# Nanobody mutations against a NIPSNAP domain-containing protein

The target is a NIPSNAP domain-containing protein, possibly just one domain of it. Its binding site is a largely helical surface with adjoining strand and loop residues, mixing charged and nonpolar side chains.

Target sequence: MNLTCFIRYQIDPFQREAFQAYAEHWGRIIPRCGGHLLGYFLPHEGSNDIAWGLIGFDGLAAYEAYRARLKADPEGRENFQRAQRGRFILREERSFCEGVPGTLNLQPR

Starting nanobody: QVQLQESGGGLVQPGGSLRLSCAASGSIASLFEMGWYRQPPGKQREWVATIYPSGSIYYADSVKGRFAISRDNAKNTVYLQMNDLKPEDTAVYYCNADKGYDDSWGQGTQVTVSS

The predicted pose of the binder on its target:
Amino acid sequence: MNLTCFIRYQIDPFQREAFQAYAEHWGRIIPRCGGHLLGYFLPHEGSNDIAWGLIGFDGLAAYEAYRARLKADPEGRENFQRAQRGRFILREERSFCEGVPGTLNLQPR
Amino acid sequence: QVQLQESGGGLVQPGGSLRLSCAASGSIASLFEMGWYRQPPGKQREWVATIYPSGSIYYADSVKGRFAISRDNAKNTVYLQMNDLKPEDTAVYYCNADKGYDDSWGQGTQVTVSS
Repeated sequence: MNLTCFIRYQIDPFQREAFQAYAEHWGRIIPRCGGHLLGYFLPHEGSNDIAWGLIGFDGLAAYEAYRARLKADPEGRENFQRAQRGRFILREERSFCEGVPGTLNLQPR
Repeated sequence: QVQLQESGGGLVQPGGSLRLSCAASGSIASLFEMGWYRQPPGKQREWVATIYPSGSIYYADSVKGRFAISRDNAKNTVYLQMNDLKPEDTAVYYCNADKGYDDSWGQGTQVTVSS
């Protein structure tokens, strides 16, 4: 069964644009490392500091291999360092959820 | 927060061996991943090795075949056996644990490979 990793970010609300750039870098890097990037989502209404990243995998073994590729990727390492220096991510939490068959509908037009 | 404490660093000659230990303040069996990173002098912190609860193990290309990560769940400890050490392995080595909602990092242990 497919897994989806839900990454909940608590970001610095005064550094929203830095997080957006961070996510745009992942937009190129994650797919080449084997992650099925569903999307990144910035806060809009309600909270001003909660963002999300959603990445699909064919199981935990695929996720583990992806994590290793991501950690070895030069641009991936640079993007991690950018976040560490910029301190725009205050907290990061990962949850793995099973997709309900036939309900995933995140295709761009 | 899981607290992590590294040990086992030191000065060693090229070709030598060291074993690093990372003692955790709680059960490591429930963590998503544990691993080792290093920061060479004047360089960015870089990934070295990762071990998963499944027993899956991954290494950076630069250490593959020379380093071995392992864990002992009963002792809540992760190890990094470093063999055939080279001057470029000189760095502060950090233990990392991922709990699924925050990372935990140790304070680091210095490894110096020098004649």

Residues are numbered sequentially along each chain, without an antibody numbering scheme. All structures and mutation effects come from a model's predictions of the interface, not from measurement. Each mutant is built on and compared with the current lead, initially the starting nanobody.

## 1. Y52Q and Y101F

Problem: What happens when the binder takes Y52Q in CDR2 and Y101F in CDR3?

Solution: Predicted affinity falls. The original tyrosines rest against target E64 and E93, respectively, whereas the mutant cannot be placed reliably. One mutation removes a ring and the other only a hydroxyl, but their effects cannot be separated here.

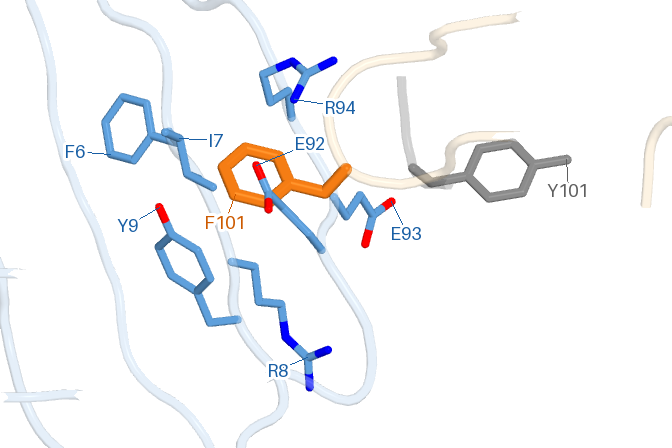
Y101F overlaid on the earlier pose near target E92, E93 and R94, with the old side chain gray, the new one orange and target residues blue. Dashes in these pictures mark polar contacts in a single prediction; the text follows the consensus of the predictions, so the two can differ.

## 2. Y52S

Problem: How does the binder fare with Y52S alone?

Solution: Computed binding drops sharply. Tyrosine packs against target E64, but with serine the model finds no dependable binding mode. A small polar side chain probably cannot replace the ring's broad surface.

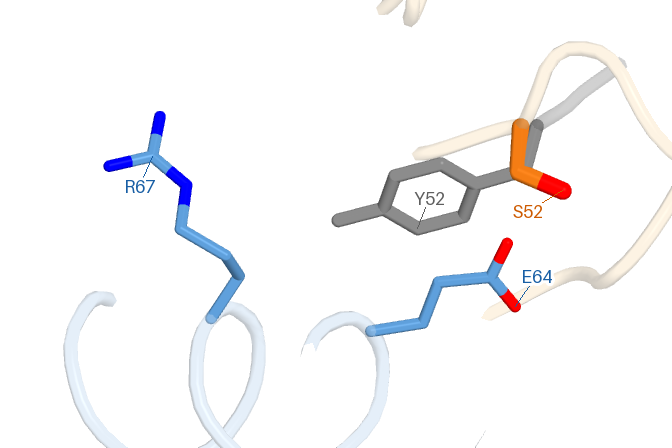
Y52S overlaid on the earlier pose beside target E64 and R67.

## 3. S54R

Problem: What does S54R, also in CDR2, do?

Solution: It is expected to enhance affinity. Serine hydrogen-bonds to target E64, while arginine forms a salt bridge with it and reaches target L60. A long, positive side chain plausibly suits this pairing of acidic and nonpolar neighbors. The mutant becomes the current lead.

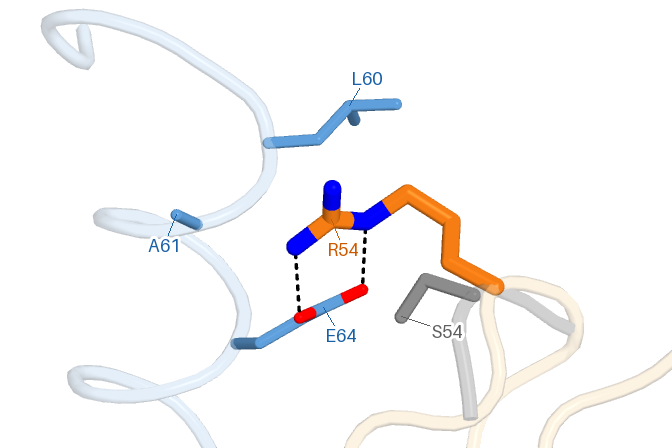
S54R near target L60, A61 and E64.

## 4. R54F and G100A

Problem: What follows from combining R54F with G100A in CDR3?

Solution: The calculation strongly disfavors the pair. In the current lead, binder R54 engages target L60 and E64, and binder G100 makes a backbone-to-backbone hydrogen bond with target R94. The mutant's placement is uncertain. Phenylalanine removes a charge and alanine restricts the backbone, so either could be responsible.

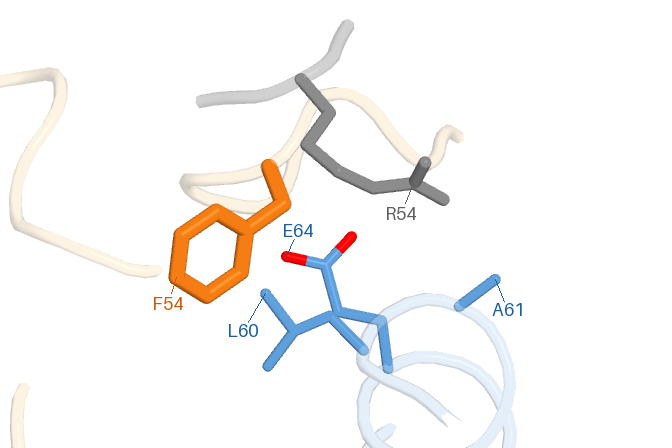
R54F near target L60, A61 and E64.

## 5. Y52R and D98E

Problem: How does Y52R perform alongside D98E in CDR3?

Solution: The mutant underperforms badly in silico. Binder Y52 had packed on target E64, and binder D98 had formed salt bridges with target R67 and R94. Although both new charges look complementary, no reliable pose emerges. Losing the ring or lengthening the acid may spoil the fit.

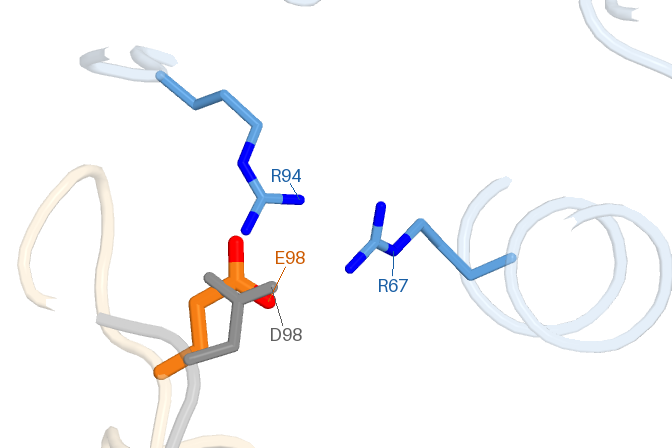
D98E overlaid on the earlier pose near target R67 and R94.

## 6. D98Q

Problem: What is the effect of D98Q by itself?

Solution: Predicted affinity falls steeply. Neutral glutamine cannot keep aspartate's salt bridges to target R67 and R94, and the model no longer settles on a pose. This version of the binder seems to depend on those charge pairs.

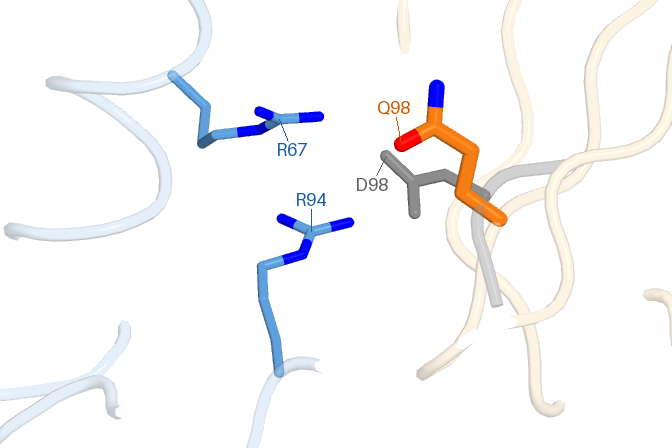
D98Q overlaid on the earlier pose near target R67 and R94.

## 7. G100Y

Problem: How does the binder respond to G100Y?

Solution: The mutation is expected to reduce affinity. Glycine's backbone hydrogen bond to target R94 gives way to a glancing contact with the same residue. Glycine's small size and flexibility probably help the loop approach the target.

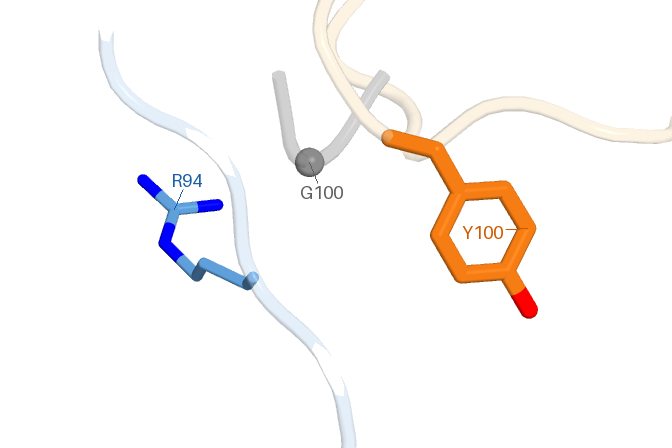
G100Y beside target R94.

## 8. R54Y and Y101G

Problem: What happens when R54Y accompanies Y101G?

Solution: Computed binding goes down. Binder Y54 finds no lasting partner, losing arginine's hold on target L60 and E64. Binder G101 only grazes target E92 and R94, where tyrosine had packed on E93. A new salt bridge from binder E46 to target R77 evidently does not compensate, and either mutation could account for the decline.

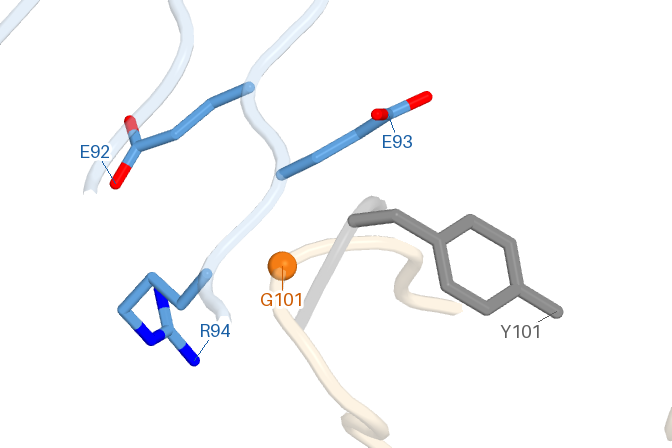
Y101G near target E92, E93 and R94.

## 9. Y52F

Problem: What does Y52F do to the current lead?

Solution: Predicted affinity rises markedly. Phenylalanine keeps the packing on target E64 and adds R67. Without the hydroxyl, the ring may sit more comfortably against the hydrocarbon portions of these charged side chains.

Nearby, binder T50 switches from hydrogen bonding to packing with target K71, and binder D98 trades its salt bridge with target R94 for one with K71. The mutant becomes the current lead.

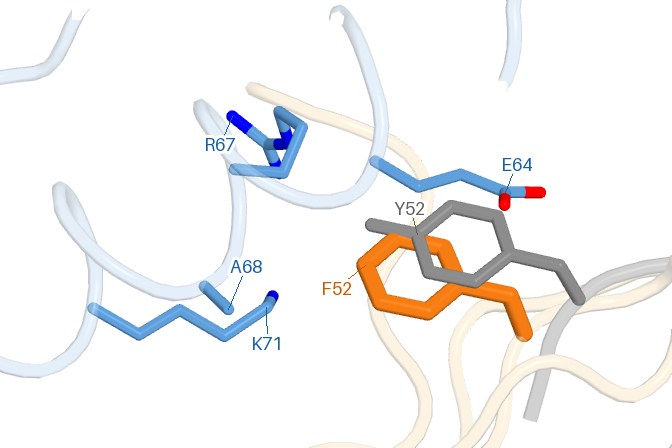
Y52F among target E64, R67, A68 and K71.

## 10. Y58I

Problem: How does Y58I in CDR2 fare?

Solution: It is strongly disfavored by the calculation. Tyrosine lies across target E64, A65 and A68, while isoleucine touches only A68. Binder R54 also loses target L60 and E64, and binder W47 loses target A72, although binder Y37 gains a hydrogen bond to target K71. The branched side chain may shift how the binder sits on the helix.

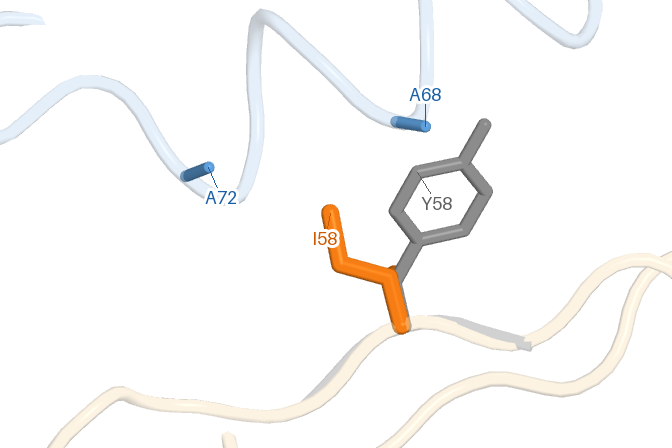
Y58I near target A68 and A72, with the old binder overlaid on the new pose.

## 11. Y101F

Problem: What is the effect of Y101F on its own?

Solution: Predicted affinity is essentially unchanged. In the current lead, tyrosine packs on target E92. Phenylalanine contacts target A83, Q84, I89 and E92, and its backbone hydrogen-bonds to Q84. The broader contact brings no clear gain, but the hydroxyl appears dispensable in this setting. The mutation is not kept.

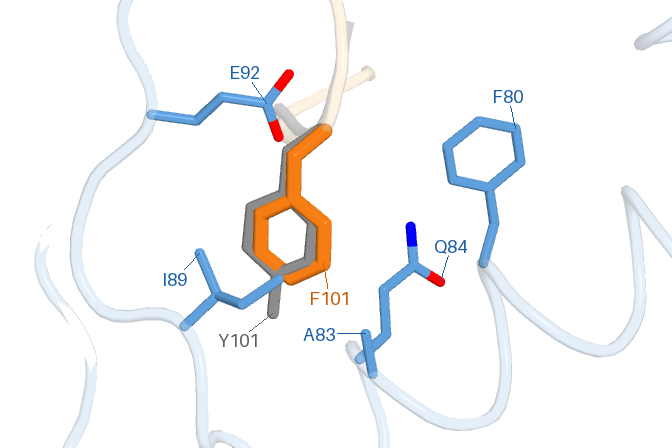
Y101F among target F80, A83, Q84, I89 and E92.

## 12. Y58K

Problem: What follows from Y58K?

Solution: Computed binding holds about level, and tyrosine stays. Like isoleucine, lysine keeps target A68 and gives up E64 and A65, so those lost contacts alone cannot explain mutant 10. A flexible, unbranched chain may be easier to accommodate, since the neighboring contacts survive this time.

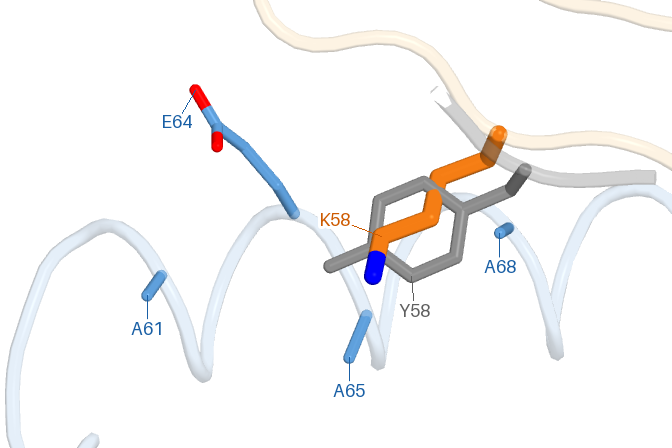
Y58K near target A61, E64, A65 and A68.

## 13. D98Q and D102R

Problem: How do D98Q and D102R, both in CDR3, perform together?

Solution: The mutant outperforms the current lead in silico and replaces it. Binder Q98 hydrogen-bonds to target K71 in place of aspartate's salt bridges with R67 and K71. Binder R102 brushes target Q84, whereas D102 had no stable partner by this stage.

The loop also gains other contacts: the backbone of binder G100 hydrogen-bonds to target R67, while binder Y101 packs on target F80 and hydrogen-bonds to the backbone of I89. The contrast with mutant 6 suggests that glutamine's effect depends on binder F52, R102 or both.

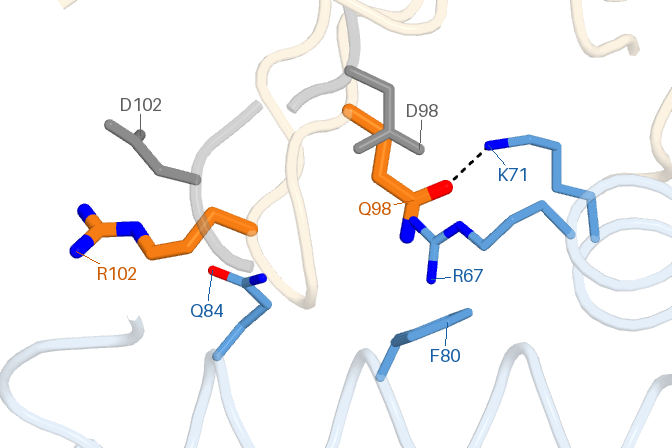
D98Q and D102R near target R67, K71, F80 and Q84.

## 14. Q98D

Problem: What happens with Q98D, leaving binder R102 in place?

Solution: Predicted affinity declines. Salt bridges with target R67 and K71 replace glutamine's hydrogen bond, but binder G100 loses its bond to R67 and binder Y101 leaves target F80 and A83. Instead, Y101 packs on target R91, and the backbone of binder K99 bonds to target R94. This reversal shows that glutamine contributes here, probably by supporting a better loop arrangement.

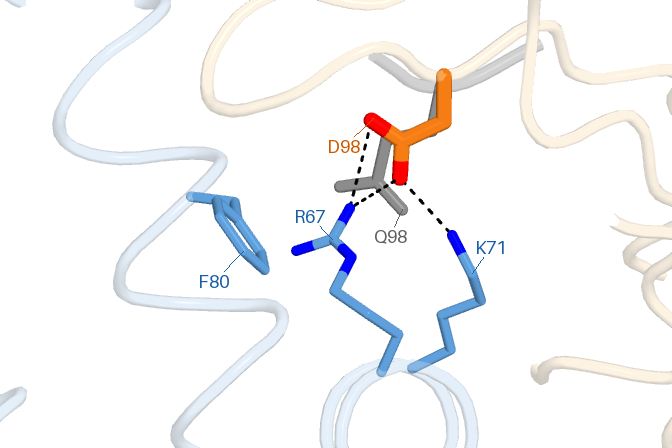
Q98D near target R67, K71 and F80.

## 15. Q98G

Problem: How does the binder respond to Q98G?

Solution: The mutation is expected to reduce affinity greatly. Glycine loses the hydrogen bond to target K71 and makes no consistent contact. Binder G100 again lets go of target R67, and binder Y101 of target F80. Lacking a negative charge is apparently not enough, and glutamine's side chain seems to help hold the loop in place.

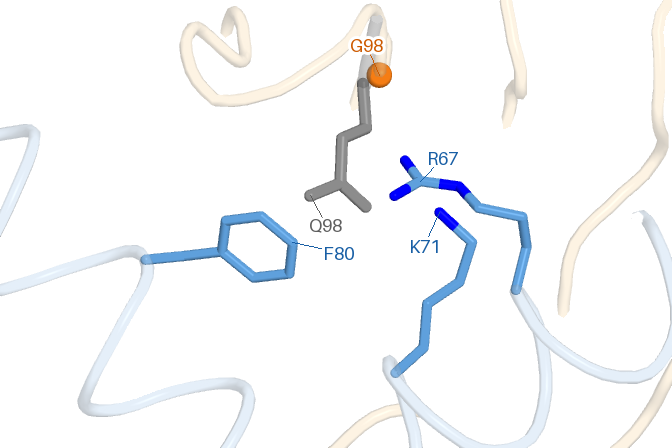
Q98G near target R67, K71 and F80.

## 16. T50F and Y101L

Problem: What results from T50F in CDR2 together with Y101L?

Solution: Computed binding goes down substantially. Binder F50 packs on target K71, as threonine did. Binder L101 packs on target I89, R91 and E92 and makes a backbone hydrogen bond to Q84, but lacks tyrosine's packing on F80 and A83 and its hydrogen bonds to I89 and E92.

Binder R54 loses target L60, and binder G100 loses target R67. New contacts, including binder Y37 with the target K71 backbone and binder D103 with target R77, do not rescue the pair. Either extra bulk at 50 or the missing ring at 101 could be the cause.

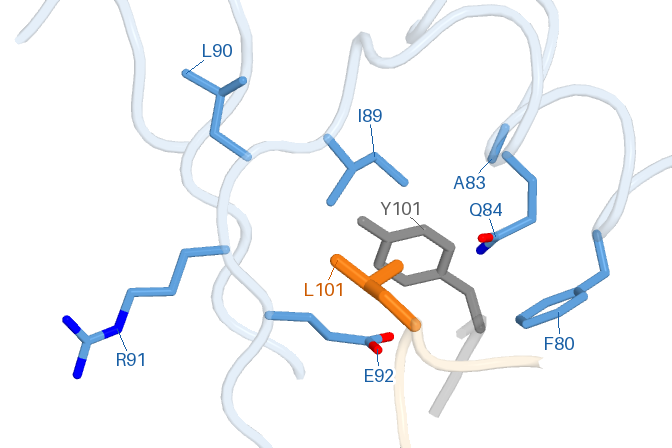
Y101L near target F80, Q84, I89, R91 and E92.

## 17. G100K and Y101I

Problem: What is the combined effect of G100K and Y101I?

Solution: The calculation disfavors this mutant. Binder K100 packs on target E92 but lacks glycine's backbone bond to R67. Binder I101 keeps packing on target I89 and E92 and bonds to Q84 through its backbone, yet loses F80, A83 and tyrosine's hydrogen bonds. Binder Q98 and D103 now touch target F80, and D103 pairs with target R77. The loop appears to rearrange, though neither mutation can be singled out.

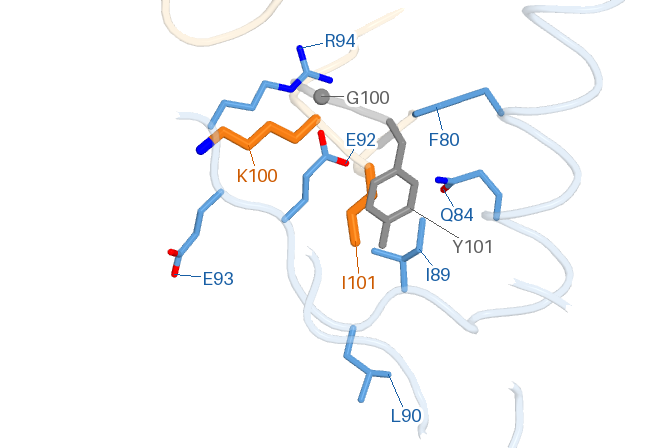
G100K and Y101I near target F80, Q84, I89, E92 and R94.

## 18. R54K

Problem: How does R54K compare with the current lead?

Solution: Predicted affinity barely moves, and arginine is retained. Lysine only skims target L60 and E64, without arginine's firm packing and salt bridge. The contacts do not explain the tie, though a positive charge near E64 may be sufficient.

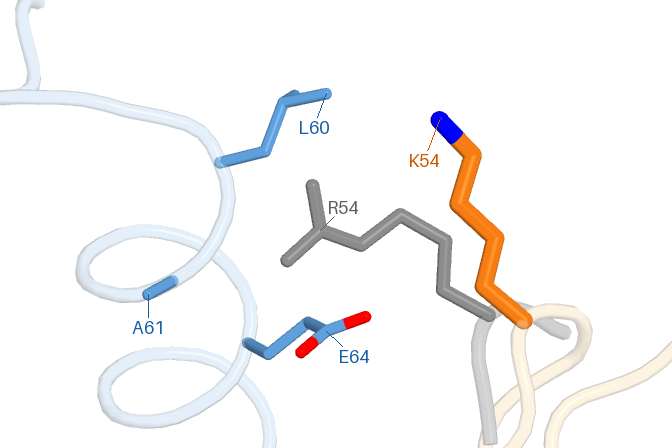
R54K near target L60, A61 and E64.

## The final design

Mutant 13 is the best overall, carrying Y52F, S54R, D98Q and D102R. Its predicted affinity is far above that of the starting nanobody, and its interface is modelled with confidence.

Final sequence: QVQLQESGGGLVQPGGSLRLSCAASGSIASLFEMGWYRQPPGKQREWVATIFPRGSIYYADSVKGRFAISRDNAKNTVYLQMNDLKPEDTAVYYCNAQKGYRDSWGQGTQVTVSS

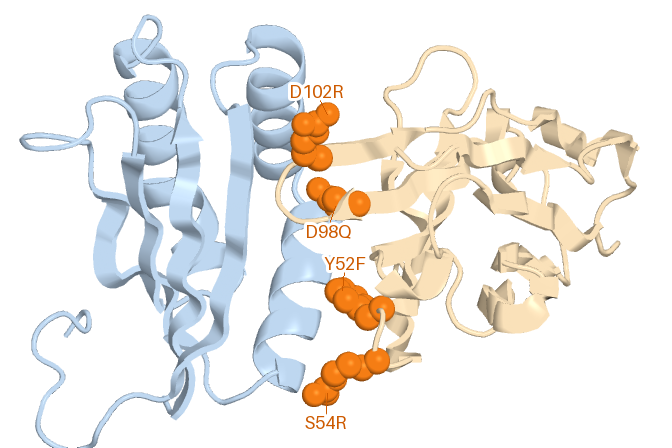
The final complex, with the target pale blue, the binder pale orange and side chains that differ from the start as orange spheres.

## What this target wants from a binder

Along the target helix from L60 to A72, the predictions favor an aromatic ring at binder position 52, preferably phenylalanine, against target E64 and R67. They favor arginine or lysine at binder 54, and tyrosine or lysine at binder 58. Binder E33, W47, T50 and S56 complete this face, with E33 pairing with target R67 and K71, although E33, W47 and S56 are never varied.

In CDR3, the predictions favor glutamine at binder 98 facing target K71, provided binder F52 and R102 accompany it, as it is favored only in that setting. They also favor glycine at 100, whose backbone bonds to target R67, and an aromatic residue at 101, where tyrosine lies against target F80, A83, Q84, I89 and E92.

Single mutations argue against serine at binder 52, isoleucine at 58, glycine at 98 and tyrosine at 100. Aromatics at 50 or 54 and non-aromatics at 101 are disfavored only in double mutants, so those warnings are less certain. Overall, the predictions favor well-seated rings and a well-placed CDR3 loop over simply adding salt bridges.